Biochemist: Which surface of the target, a UPF0033 domain-containing protein from Acetobacteraceae, does this 79-residue minibinder cover?

The target sequence is: MQDNRVPDTVMLDITGEKCPMTFVRTRLALDGLLPGGLLAVHLRGAEPHKNVTQSVRALGHLILADQAELDGTFVLTIQKKLVAPPSA

The starting binder is: SSPYEREARTLRQLIRILEQFMRDTKRDIREVRRMQAAGEGDPAAIEREHADLLRRLRNMIISHRQLTRKLAATEAMIQ

In silico complex, binder last:
Amino acid sequence: MQDNRVPDTVMLDITGEKCPMTFVRTRLALDGLLPGGLLAVHLRGAEPHKNVTQSVRALGHLILADQAELDGTFVLTIQKKLVAPPSA
Amino acid sequence: SSPYEREARTLRQLIRILEQFMRDTKRDIREVRRMQAAGEGDPAAIEREHADLLRRLRNMIISHRQLTRKLAATEAMIQ
């Protein structure tokens, strides 16, 4: 029987960061998680939102939620990949 | 290439990019300090910019160390 509770989510606030630190800090946070672990990233601006979204997908992680806030920030909820994707 | 070799290449590229931004930030800090010494601009705004640049550089130094350690560990797996 599966546990219905959501795993604890690690929080990362990078609203004060500029490229490339937005991606660098997000990647380092994801690297520190166990497979399946959750990271919520709070970021500011359309460009960091696009770059982080694209970059975490390229690393094979899953974006579970993408919530735009009224103040021009975004919260991305990212699940660290469970298994490396198969080679094509 | 192996997953470790691909990871090492990616980490080296990130480190090079970060190092360039660290150099740029250090240059900006020198310019802000020059402006303070010359009495240019609004002193309160210049001090806030100086503090902001120092905070960013500190975070860059921390991340650079983490990336460098990760690269070394990744390279060891190739050996």

Structural biologist: Its two helices cover a target loop, G16 to C19, and the helix that follows. That helix presents nonpolar P20, M21, F23, V24 and L28 alongside charged R25, R27 and D31. All the structures and binding effects here are computed estimates that experiments would have to confirm.

Biochemist: The first candidate is R56L, in binder helix 2, where arginine rests against the target's similarly charged K18. I need something at least as good as the start. Does it clear that bar?

Structural biologist: No, it is predicted to fall short. Leucine only grazes target E17 and M21, and binder E7 now lies near another negative charge, target D31. The arginine's packing may be worth more than its repulsion costs. The start remains our working design.

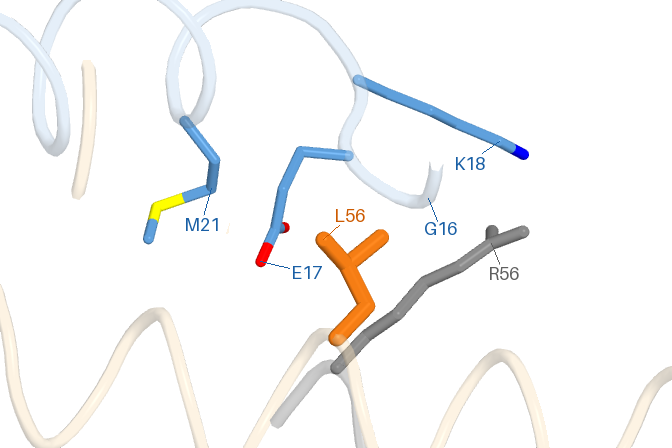
R56L near target G16, E17, K18 and M21, with the old side chain gray, the new one orange and target residues blue. Dashes in these pictures mark polar contacts in a single prediction; some don't hold up in repeat predictions, and the text doesn't count them.

Biochemist: Binder L67, in helix 2, sits against target L28. Is L67I an improvement?

Structural biologist: No, it's a predicted step backward. Isoleucine still meets L28, while binder F21 gains contact with target M21 and binder R56 hydrogen-bonds to the target's G16 backbone. Those contacts don't explain the loss.

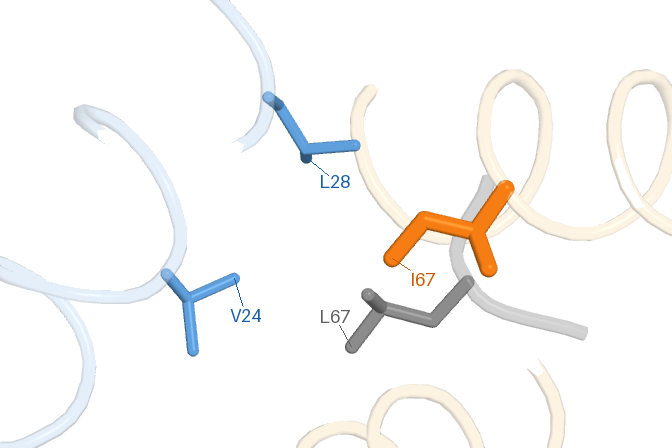
L67I beside target V24 and L28.

Biochemist: In helix 1, binder L18 just brushes target M21. Would L18F hurt the binder's grip?

Structural biologist: Yes, it is expected to weaken binding greatly. No reliable bound arrangement emerges, so I can only infer that the aromatic ring is too bulky here.

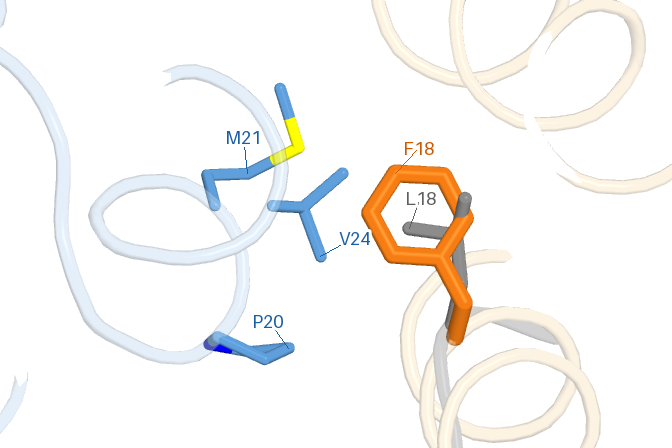
L18F with target P20, M21 and V24.

Biochemist: Binder S63, in helix 2, lightly touches target M21, V24, R25 and L28. Does S63L weaken or strengthen binding?

Structural biologist: It sharply weakens predicted binding, and the binder's placement becomes uncertain. Serine lies close to the target helix, probably with too little room for leucine.

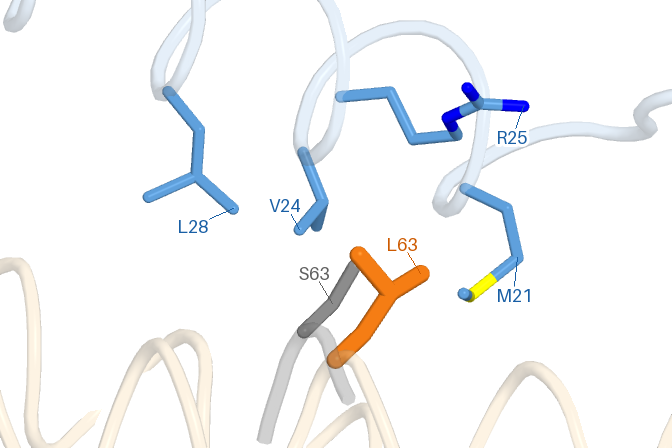
S63L among target M21, V24, R25 and L28.

Biochemist: Further along that helix, binder Q66 leans on target L28. Does Q66W improve complementarity?

Structural biologist: No, modelled binding is far worse, with no dependable structure to inspect. A flexible glutamine may lie alongside L28 in a way that a broad, rigid tryptophan cannot.

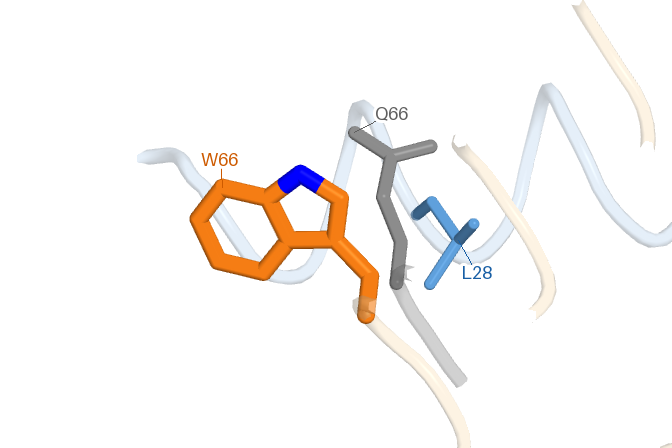
Q66W next to target L28.

Biochemist: Binder L11, in helix 1, makes glancing contact with target R27. Hypothetically, would L11A make binding worse or better?

Structural biologist: Worse, by prediction. Alanine has no consistent target contact, although binder R55 gains a hydrogen bond to the target's G16 backbone. Leucine may provide useful nonpolar cover for the carbon chain of R27.

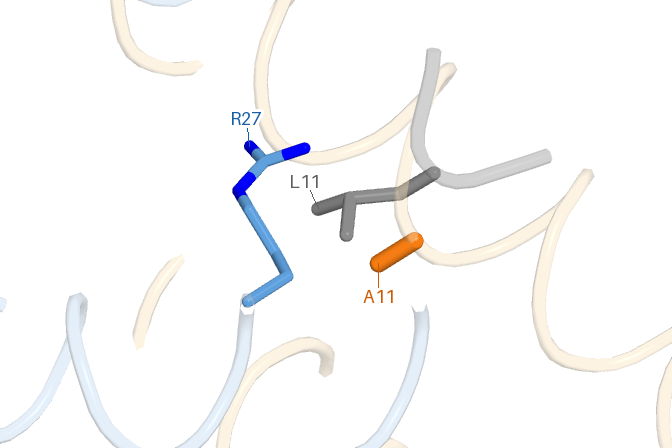
L11A near target R27.

Biochemist: Also in helix 1, binder I17 skims target P20. Does I17A at least match the working design?

Structural biologist: Yes, and it is predicted to surpass it. Alanine still only skims P20, but binder L18 and F21 now settle against target M21, and binder R55 forms a salt bridge with target E17. Removing bulk may let the neighbours seat better. I17A joins the working design.

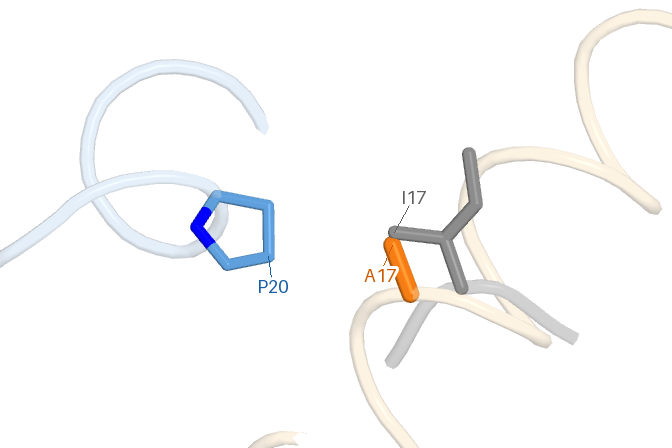
I17A beside target P20.

Biochemist: In this background, binder L67 contacts both target V24 and L28. Is L67I an improvement here?

Structural biologist: No, computed binding declines again. Isoleucine keeps L28 but loses V24. It has the same atoms as leucine but branches nearer the backbone, a shape that apparently suits this site less well.

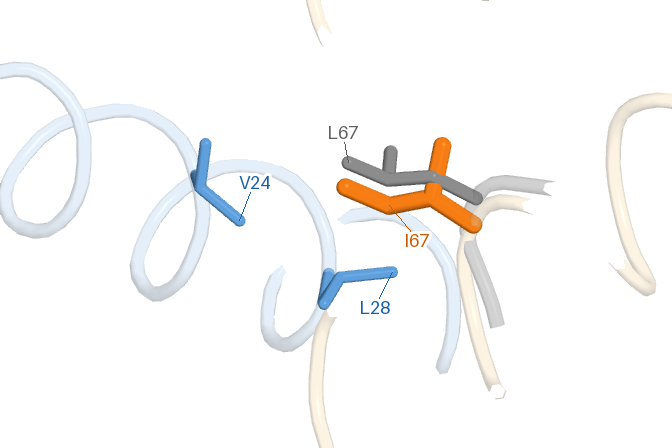
L67I in the I17A background, with target V24 and L28.

Biochemist: Binder S63 now rests on target M21. Would S63W loosen the binder's hold?

Structural biologist: Yes, the predicted loss is large, and the complex has no trustworthy arrangement. As with leucine, the added bulk probably keeps the helices of binder and target apart.

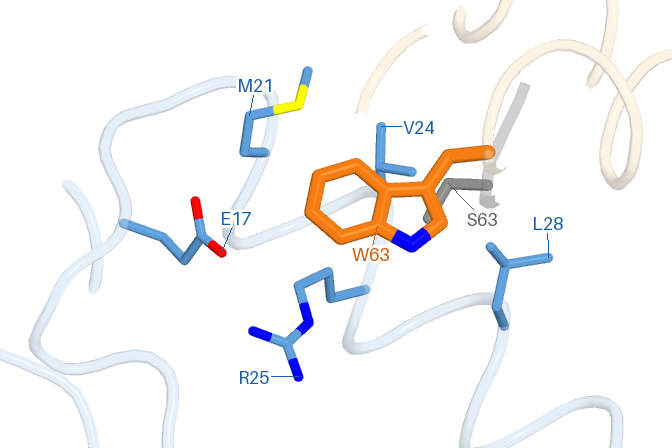
S63W with target E17, M21, V24, R25 and L28.

Biochemist: Back at binder L67, against target V24 and L28, does L67M weaken or strengthen binding?

Structural biologist: It weakens modelled binding. Methionine reaches both residues, so lost partners can't explain it. Taken with isoleucine, this suggests that leucine's particular shape matters beyond its being nonpolar.

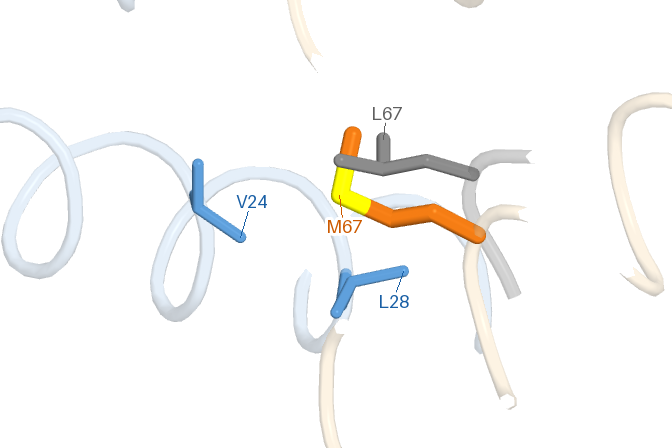
L67M alongside target V24 and L28.

Biochemist: Binder L11 has only that light contact with target R27. Does L11Q make a better fit?

Structural biologist: No, predicted binding worsens. Glutamine could in principle accept a hydrogen bond from arginine, but it makes no lasting target contact. Both replacements point to a role for a sizeable nonpolar side chain, possibly in supporting the binder's own fold.

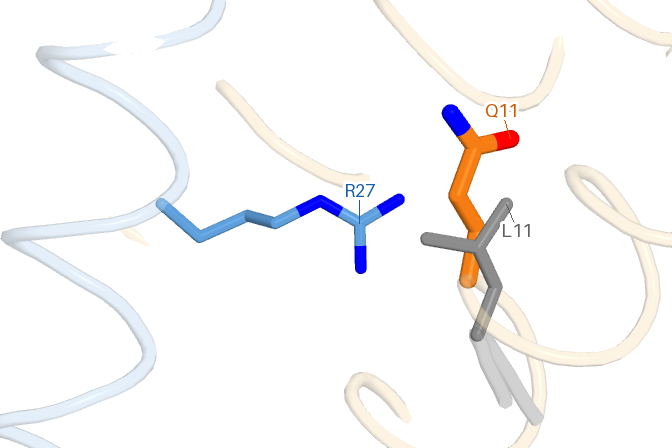
L11Q near target R27.

Biochemist: Binder F21, in helix 1, lies across target K18, P20 and M21. Would F21Y make this a worse binder or a better one?

Structural biologist: Neither, as predicted binding is about the same. Tyrosine keeps P20 and M21, though not K18. The shared ring probably does the work, with no net benefit from the hydroxyl. The working design keeps phenylalanine.

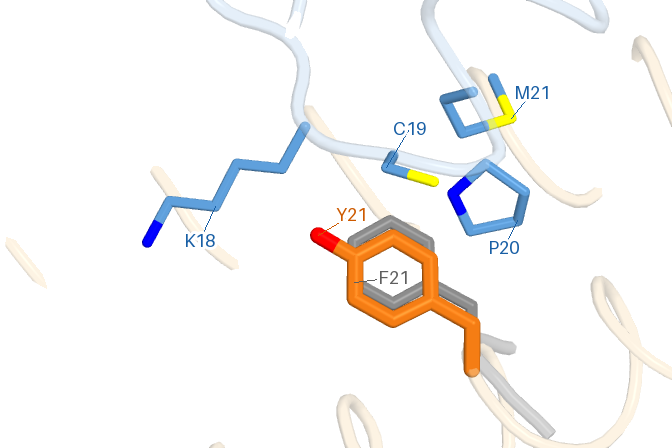
F21Y with target K18, C19, P20 and M21.

Biochemist: Binder L14, also in helix 1, nestles against target F23 and V24. Does L14R meet the standard of the working design?

Structural biologist: No, it is predicted to fall far short, and the binder can't be placed with confidence. Burying a charge against those nonpolar residues would likely strip away its water with little compensation.

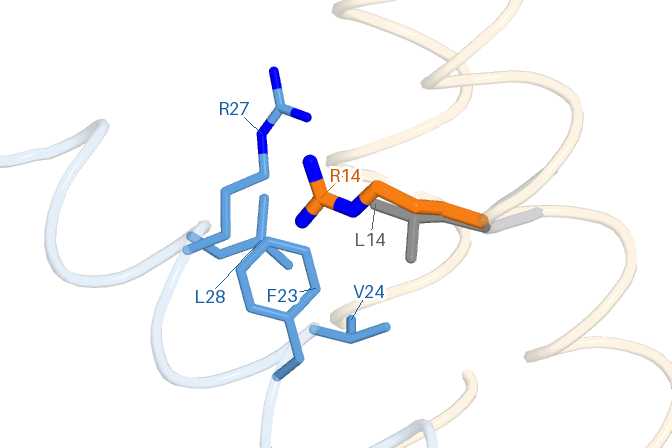
L14R laid onto the earlier design's pose, with target F23, V24, R27 and L28.

Biochemist: Returning to binder S63, which touches target M21, is S63K an improvement?

Structural biologist: No, it's a large step backward in the predictions, leaving no convincing complex. Lysine probably crowds the site as the other large replacements do, and target R25 nearby could also repel its charge.

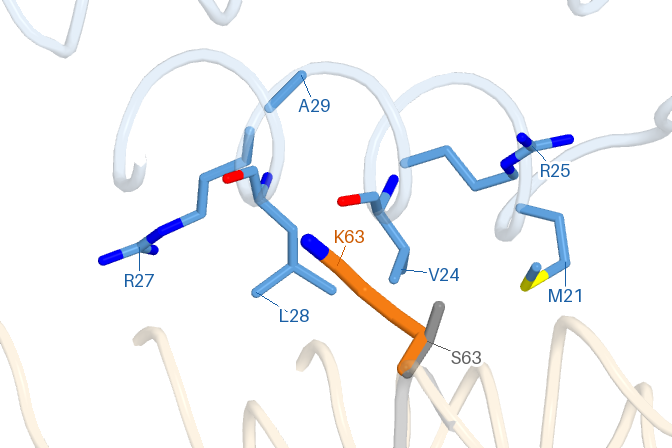
S63K laid onto the earlier design's pose, with target M21, V24, R25, R27, L28 and A29.

Biochemist: In the working design, binder L18 presses against target M21. Would L18V hurt the grip?

Structural biologist: No, it is expected to improve it. Valine keeps M21 and adds target V24, although the salt bridge from binder R55 to target E17 disappears. Given phenylalanine's result, a compact nonpolar group seems to fit this spot best. L18V is carried forward with I17A.

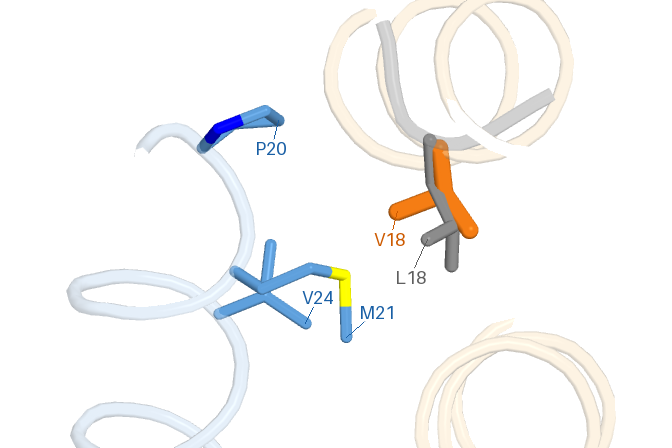
L18V with target P20, M21 and V24.

Biochemist: From helix 2, binder M60 also contacts target M21. Does M60A weaken or strengthen binding?

Structural biologist: It strengthens predicted binding. Alanine still meets M21, and binder R56 gains a hydrogen bond to the target's G16 backbone. The shorter side chain may make room for M21, and alanine also favors a helix. The working design takes on M60A.

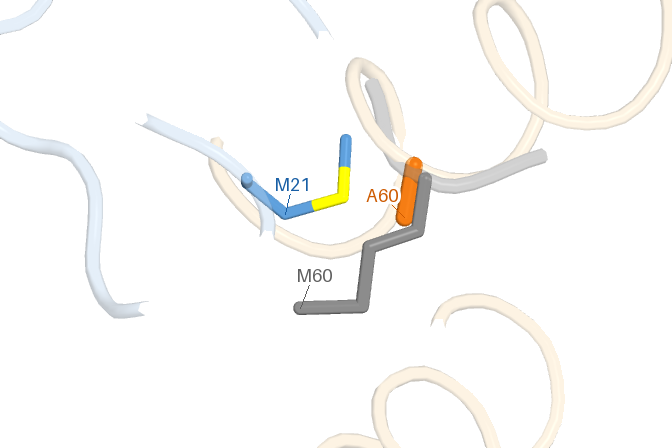
M60A beside target M21.

Biochemist: Binder S63 is now in only light contact with target M21, V24, R25 and L28. Does S63V improve complementarity?

Structural biologist: No, computed binding worsens, even though valine makes fuller contact with all of them. Closer contact needn't mean a better fit, and even this modest increase in size may crowd the site. Serine stays.

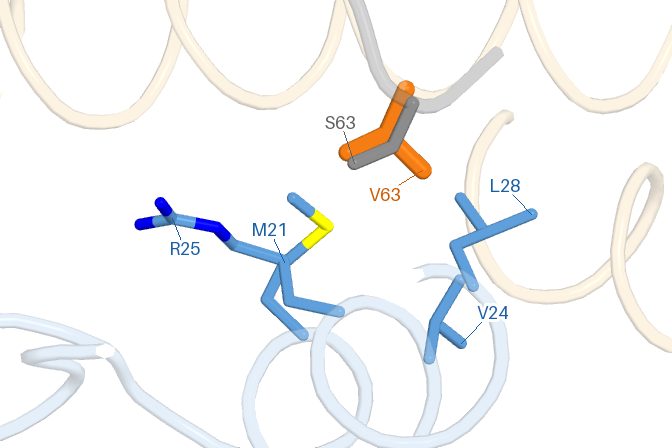
S63V among target M21, V24, R25 and L28.

Biochemist: Which candidate ranks best overall?

Structural biologist: The one combining I17A, L18V and M60A. It is predicted to bind far better than the start, and its interface is modelled with confidence.

Its sequence is: SSPYEREARTLRQLIRAVEQFMRDTKRDIREVRRMQAAGEGDPAAIEREHADLLRRLRNAIISHRQLTRKLAATEAMIQ

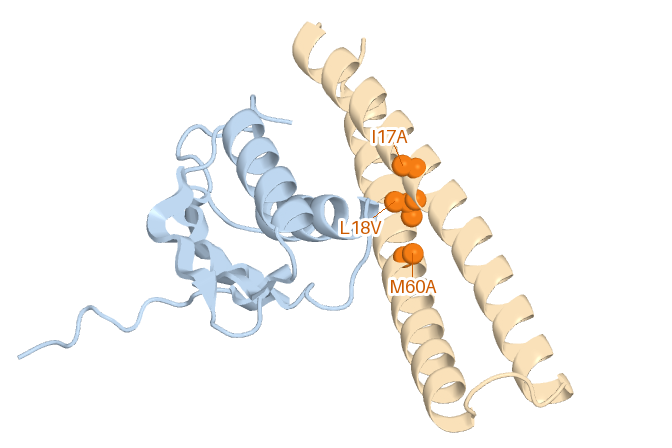
The whole final complex, with the target pale blue, the binder pale orange and the side chains that differ from the start as orange spheres.

Biochemist: So what does this target want from a binder?

Structural biologist: The predictions favor a closely fitted nonpolar centre around target M21. The binder supplies compact V18 and A60 there, plus an aromatic ring at position 21, either phenylalanine or tyrosine, that also covers target P20. Binder L14 covers target F23, while binder Q66 and L67 meet target L28. Small side chains are favored at binder positions 17 and 63, and leucine at 11 and 67.

Polar contacts surround that centre. Binder E7 and K70 form salt bridges with target R27 and D31, respectively. Binder N59 hydrogen-bonds to target E17 and lies against target R25, and binder R56 reaches the target's G16 backbone. Of these binder residues only R56 is varied, so the case for the others rests on the modelled structure.

On the binder, the predictions argue against charge at 14, large rings at 18 or 66, leucine in place of R56, and enlarging S63. They favor keeping the nonpolar contacts while leaving the target's helix enough room to sit close.